# A nanobody against a thioredoxin helix-and-loop surface

This site poses a problem of mixed chemistry: greasy leucine, valine and isoleucine side chains lie beside charged and polar groups. A binder has to cover the former without burying the latter unpaired. The target is thioredoxin from a Candidatus Nealsonbacteria bacterium, and the binder is a nanobody. All structures and binding effects here come from computation, not measurement.

Target sequence: MLEFNSQNFEEEVLRNGKLVLVNFWRPGCKPCLVIEPIIEEVAKKFEGRVEVGNFNIMENPEIAQKYKIPATPTLIIFKNGKPIEKAVGLRLKQVLIDKINSLL

Starting nanobody: QVQLVETGGGLVQAGGSLRLSCAASGNIRSIAIMGWFRQAPGKQRELVAAIDDAGNTEYADSVKGRFTISRDNTKGSVYLQMNSLKPEDTAVYYCAALVILPSGRAEEYWGRGTQVTVSS

Computed backbone of the complex, before any changes:
């Protein structure tokens, strides 16, 4: 699991040649605690093929505004610097796996 | 410990309707998400519809306007009303849930599936 922030977002997310799944979260978000182990399992399953990491919106609110994060958790899949999938709220692990496979 | 059981599948002519039901049982604290997936022979399993505990829904594009998901939080049940059925809706339909156990841990559970066959 990578940690994304405003300092590395351009290089690690936008300029990445792989699909990048970003988990936008904040402290105090109970459903964020529920999805975190799910995202970790997804990261492990796609190790080497998809980059997966967390982004704390409270530390970097300008990026949260740019990508219109309405609530946490929100998942965004980036491809070639563009957000191509956005999911607000909890998701089943298998939904995430199936979506990623369709985009590879 | 947790089980999901689907009912309501069967054979129906094109243009017809079916209603699927899924009941969750076992040692459950709460259910965060319930949903329906389907798999046709030789194809990958796909999401059909999902609903969270606040009533927010998500649908596959192929079923929007024809299928309706609902849930009964008091029974731990989820339903899929399938209208205007087409032969391409033929598949095994699976219920799935993200369950919060009494420990507070979230676990994903799947039913055994129910066959839906739509004839022309």
């Amino acid at each position: 699991m990578l940690e994304f922030n405003s300092q590395n977002f351009e290089e690690e997310v936008l300029r990445n040649g792989k699909l990048v799944l970003v988990n936008f979260w904040r402290p105090g978000c109970k459903p964020c605690l529920v999805i975190e182990p799910i995202i970790e399992e997804v990261a492990k399953k796609f190790e080497g093929r998809v980059e997966v990491g967390n982004f704390n919106i409270m530390e970097n609110p300008e990026i949260a505004q740019k990508y219109k994060i309405p609530a946490t958790p929100t998942l965004i899949i980036f491809k070639n610097g563009k957000p191509i999938e956005k999911a607000v709220g909890l998701r089943l692990k298998q939904v995430l796996i199936d979506k990623i496979n369709s985009l590879l | 410990q947790v089980q999901l059981v689907e009912t309501g599948g069967g054979l129906v002519q094109a243009g017809g309707s079916l209603r699927l039901s899924c009941a969750a049982s076992g040692n459950i604290r709460s259910i965060a998400i319930m949903g329906w997936f389907r798999q046709a022979p030789g194809k990958q399993r796909e999401l059909v519809a999902a609903i969270d505990d606040a009533g927010n829904t998500e649908y596959a594009d192929s079923v929007k306007g024809r299928f309706t998901i609902s849930r009964d939080n008091t029974k731990g049940s989820v339903y899929l009303q399938m209208n205007s059925l087409k032969p391409e809706d033929t598949a095994v339909y699976y219920c799935a849930a993200l369950v919060i156990l009494p420990s507070g841990r979230a676990e994903e559970y799947w039913g055994r599936g129910t066959q839906v066959t739509v004839s022309s």

Numbering is sequential along each chain, not by an antibody scheme. Each mutant is made from the best design so far, the incumbent, and compared with it.

## CDR3 contacts

The first change is I100→P, at a CDR3 residue that rests against target V34. The mutant is predicted to bind far more loosely than the incumbent. It has no reliable pose; proline may distort the loop as well as shortening its hydrophobic reach.

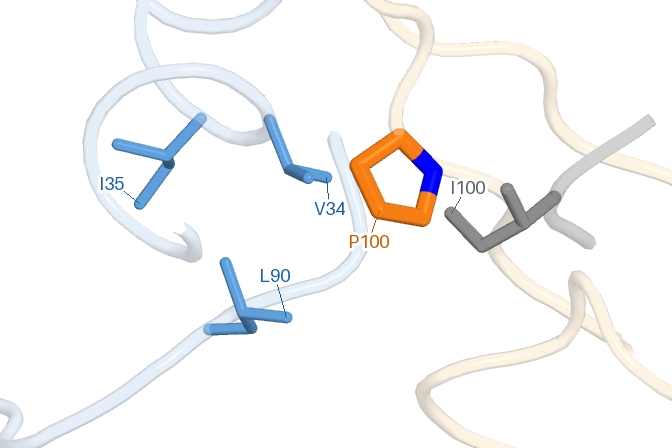
I100→P laid onto the earlier pose near target V34, I35 and L90, with the old side chain gray, the new one orange and target residues blue. Dashes in these pictures mark polar contacts in a single prediction; the discussion ignores those that don't recur across predictions.

L98→I alters the CDR3 leucine that meets target I38. Predicted affinity is compromised, and the placement becomes uncertain. The residues are isomers, so shape is the likely cause: isoleucine branches closer to the backbone, where room may be scarce.

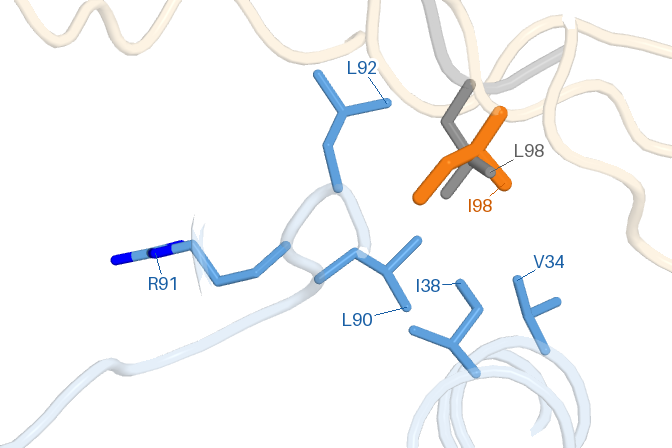
L98→I with target V34, I38, L90, R91 and L92.

E108→L replaces a CDR3 glutamate that lies against target L92 and K93 and hydrogen-bonds to the backbone of K93 and Q94. In the model, this mutant performs far worse than the incumbent. No dependable pose emerges, probably because leucine cannot accept those hydrogen bonds.

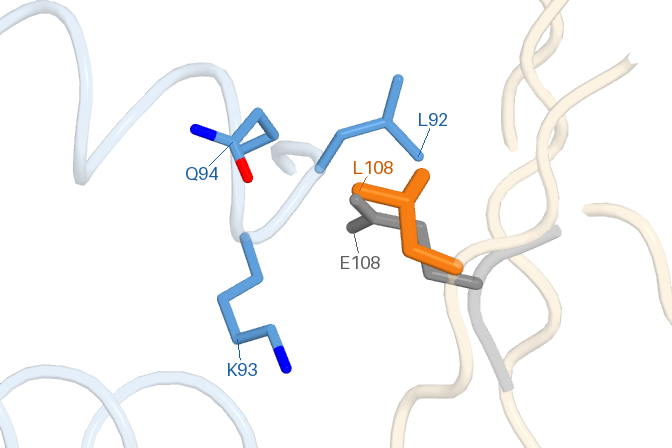
E108→L laid onto the earlier pose at target L92, K93 and Q94.

L98→Y puts an aromatic ring at the contact with target I38. Much looser binding is expected. The complex is poorly defined, which suggests that the ring does not fit.

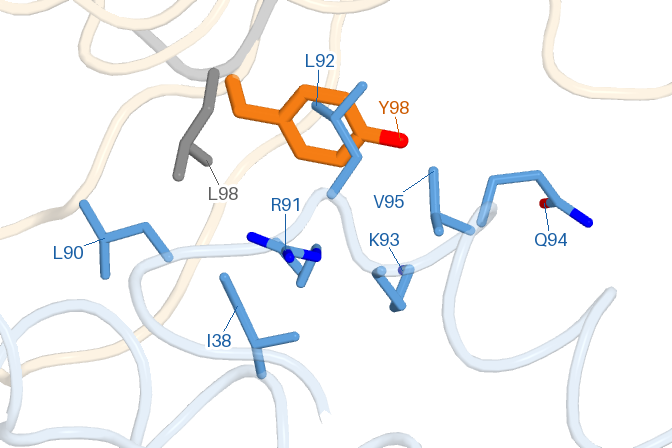
L98→Y laid onto the earlier pose near target I38 and L90 through V95.

## CDR2 and CDR1

E58→D shortens the CDR2 acid that forms a salt bridge with target R91. Predicted affinity is essentially unaltered. D58 makes no lasting contact, while framework F37 picks up target Q94 and framework L47 picks up target V95. Either the bridge is worth little or these contacts offset its loss. E58 stays.

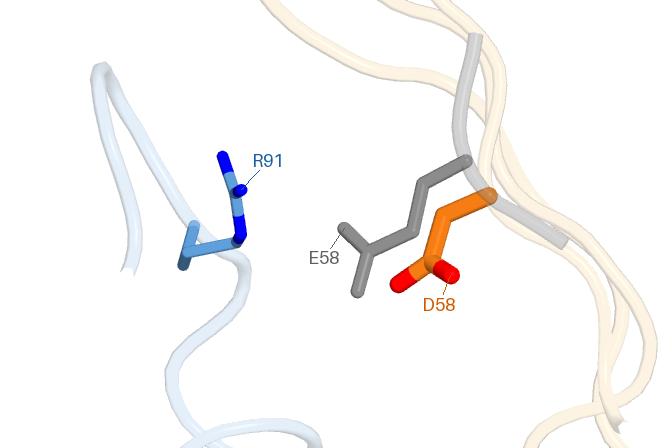
E58→D with target R91.

A54→Y enlarges a CDR2 residue that has no consistent contact with the target. The mutant is computed to perform on par with the incumbent. Tyrosine finds no partner either, and the change is dropped.

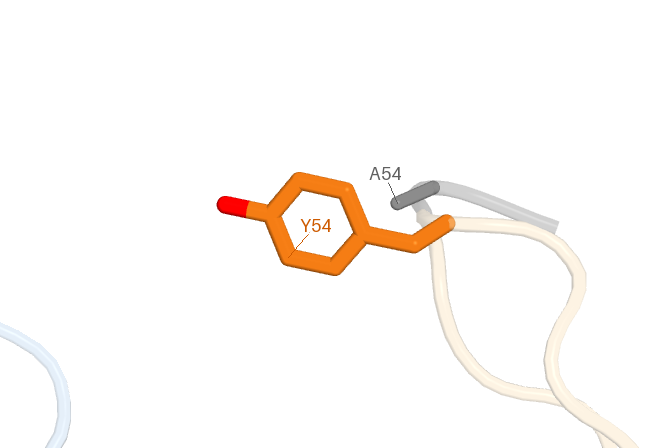
A54→Y, with no target residue close enough to draw.

I33→T changes the CDR1 residue lying against target L90 and R91. Binding is predicted to be far looser, without a trustworthy pose. Threonine keeps the branch but is smaller and polar, so it probably covers this patch poorly.

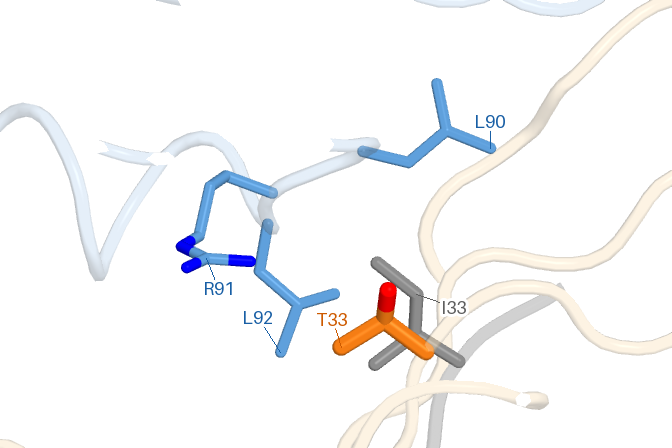
I33→T with target L90, R91 and L92.

N56→S trims another CDR2 residue without a stable target contact. Modelled affinity is about the same. Serine also stays clear, so the position seems to matter little in this pose, and N56 remains.

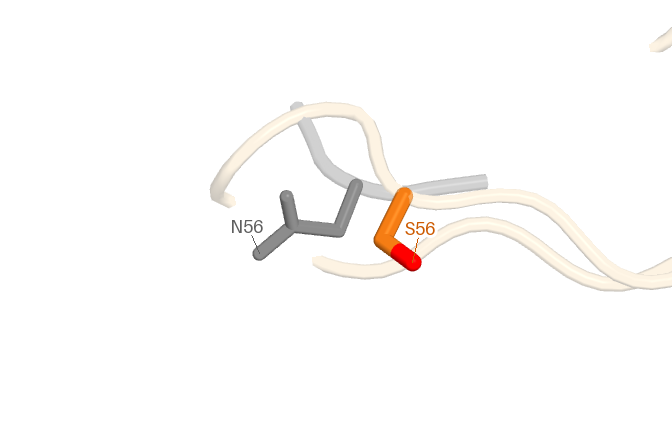
N56→S, with no target residue within drawing range.

## CDR3 around target L92 and V34

A96→L enlarges a CDR3 alanine that only grazes target L92. The mutant is predicted to perform far worse than the incumbent. It has no settled pose, so the faint contact may mark a tight space with no cavity to fill.

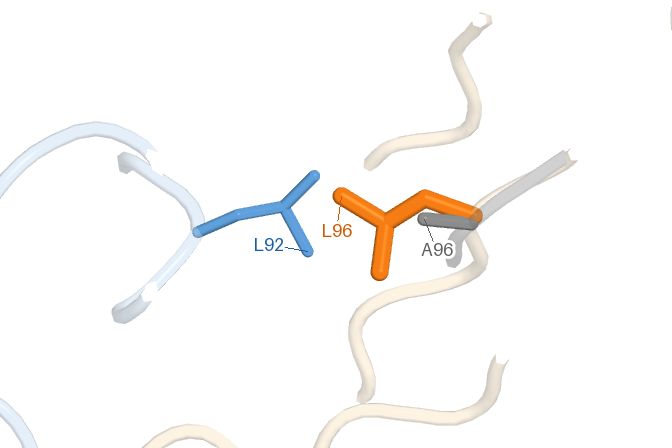
A96→L laid onto the earlier pose beside target L92.

L98→E brings an acid to the position touching target I38. Much looser binding is predicted, and the placement is unreliable. Burying a charge in cramped, greasy surroundings is probably costly.

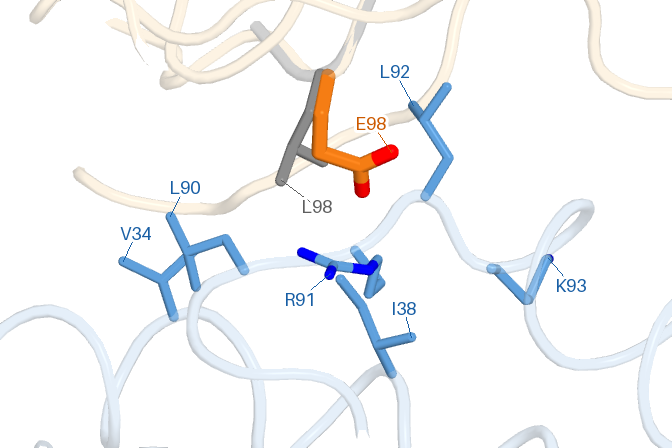
L98→E laid onto the earlier pose near target V34, I38 and L90 through K93.

A96→R places a long cation where alanine brushes target L92. Predicted affinity is severely compromised, with no credible pose. As with leucine, bulk is the likely problem, perhaps compounded by the nearby target R91 and K93.

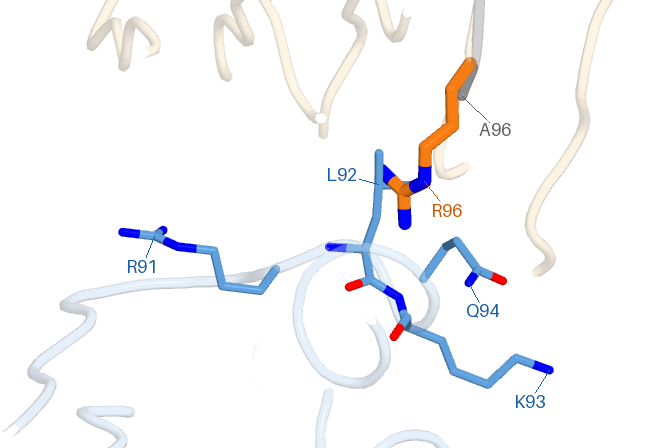
A96→R laid onto the earlier pose near target R91 through Q94.

E108→R reverses the charge that engages the backbone of target K93 and Q94. In the model, the mutant performs far worse than the incumbent and cannot be placed with confidence. Arginine donates hydrogen bonds where the backbone probably needs an acceptor.

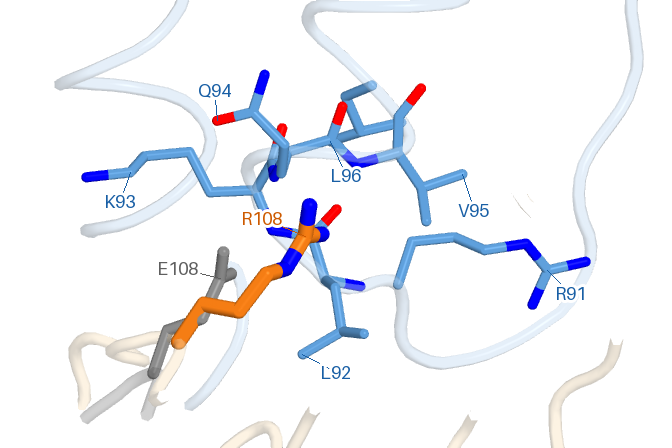
E108→R laid onto the earlier pose near target R91 through L96.

A106→P changes a CDR3 alanine in marginal contact with target V34. The binder is predicted to be tighter than the incumbent. P106 packs against target V34 and P37, although framework R45 loses its hydrogen bond to target Q94. The ring plausibly adds nonpolar contact while stiffening the loop. This mutant becomes the incumbent.

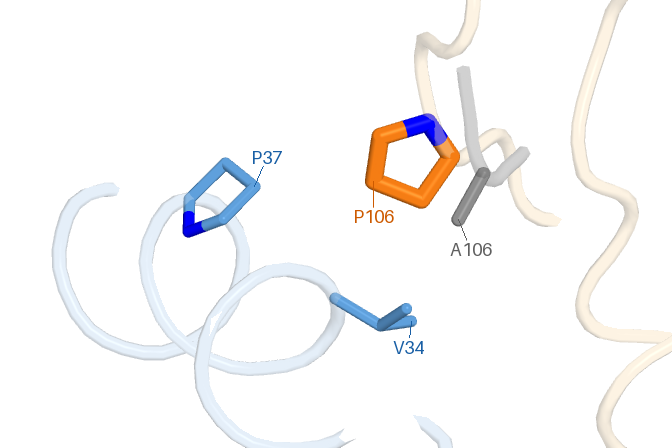
A106→P with target V34 and P37.

L98→A, made with P106 in place, cuts back the side chain touching target I38. Predicted affinity is improved. A98 only skims target I38 and L92, but binder I33, F37 and L47 gain contacts with target L92, Q94 and V95, respectively. A small residue may let the surrounding surface seat better, consistent with the losses from isoleucine, tyrosine and glutamate, though those were made without P106. The incumbent now carries A106→P/L98→A.

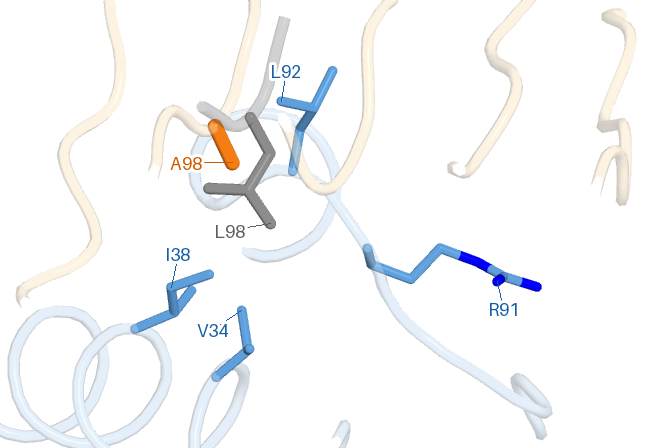
L98→A with target V34, I38, R91 and L92.

## Along the target's 89–94 stretch

G35→S adds a side chain where CDR1 lightly touches target L92. The mutant is computed to perform far worse than the incumbent. S35 touches L92 just as lightly, while binder I33 loses target R91, and binder F37 and R45 lose target Q94. Even this small addition may wedge the surfaces apart.

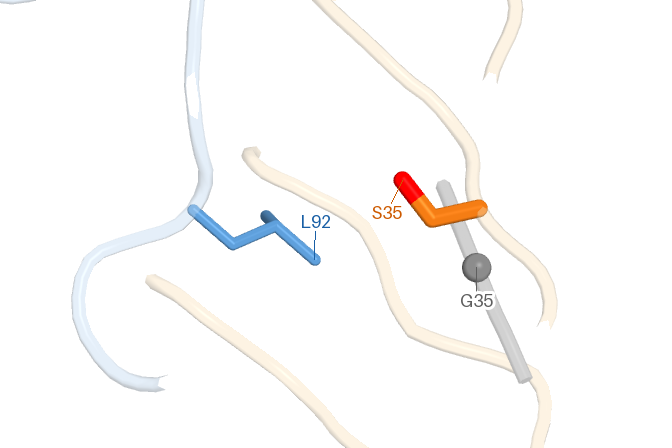
G35→S beside target L92.

E108→D shortens the acid that lies against target L92 and K93 and bonds to the K93 and Q94 backbone. Far looser binding is predicted. D108 keeps those contacts, but the pose shifts: binder P106 gains target I38, while framework F37 and R45 lose target Q94 and framework L47 loses target V95. The shorter acid apparently holds its bonds at the framework's expense.

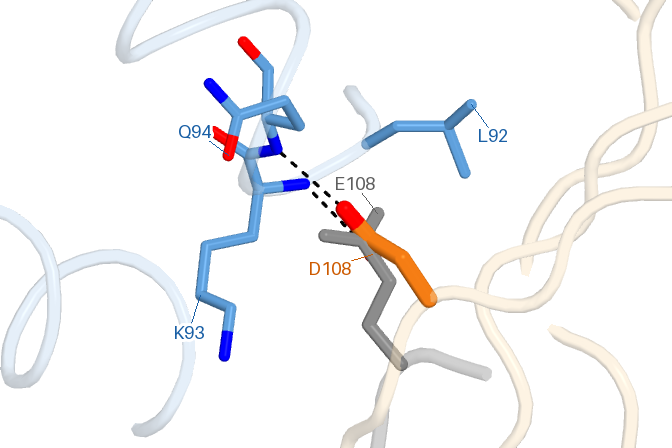
E108→D with target L92, K93 and Q94.

E58→S removes the CDR2 acid that lies along target R91 and forms a salt bridge with it. Predicted affinity is greatly improved. The nanobody shifts, and S58 nestles against target G89 and L90, hydrogen-bonding to the L90 backbone. Binder I33 trades target R91 for V34, and framework F37 and R45 release target Q94. Framework Q44 gains hydrogen bonds to target K99 and the D98 backbone. A small, neutral hydroxyl probably permits a close approach that neither acid favors. This mutant becomes the incumbent.

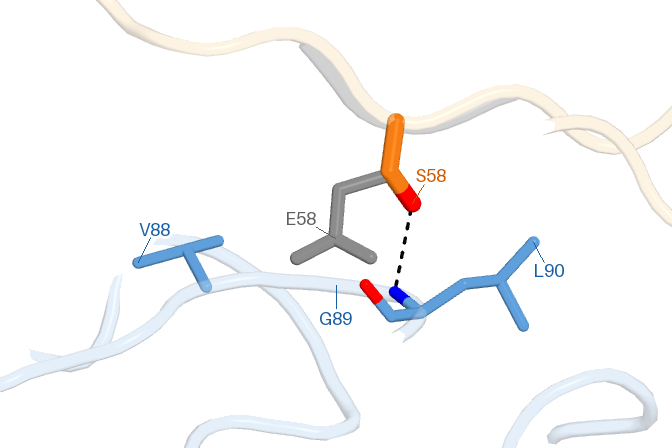
E58→S near target V88, G89 and L90, with the old binder laid onto the new pose.

## What this target wants

The best design carries E58→S/L98→A/A106→P. It is predicted to bind far better than the starting nanobody, and its modelled interface is confident.

Final nanobody: QVQLVETGGGLVQAGGSLRLSCAASGNIRSIAIMGWFRQAPGKQRELVAAIDDAGNTSYADSVKGRFTISRDNTKGSVYLQMNSLKPEDTAVYYCAAAVILPSGRPEEYWGRGTQVTVSS

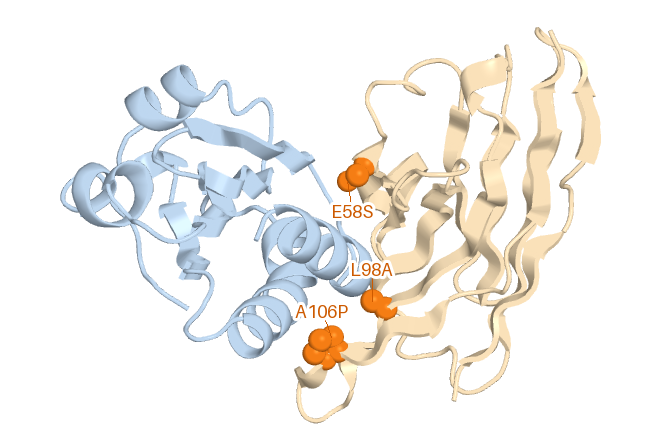
The whole final complex, with the target pale blue, the binder pale orange and side chains that differ from the start as orange spheres.

The predictions favor glutamate at binder position 108, bonded to the backbone of target K93 and Q94. Both its chemistry and its length appear to matter, since leucine, arginine and aspartate all fare far worse. At binder position 58 they favor serine against the target L90 backbone over a salt bridge to R91.

Nonpolar packing supplies much of the rest. Binder I33 covers target V34 and L92, I100 meets target P37, and P106 lies on target P37, I38 and E41. Framework F37, L47 and W110 cover target R91, L92, Q94 and V95, with Q44 adding hydrogen bonds, though no mutant tests these framework positions. Binder A50 and N56 touch target L90 and P31, respectively; the neutral result at 56 belongs to the earlier pose.

Around target L92 and I38, the predictions favor small binder residues: glycine at 35 and alanine at 96 and 98. They disfavor added bulk or charge there, as well as threonine at 33 and proline at 100.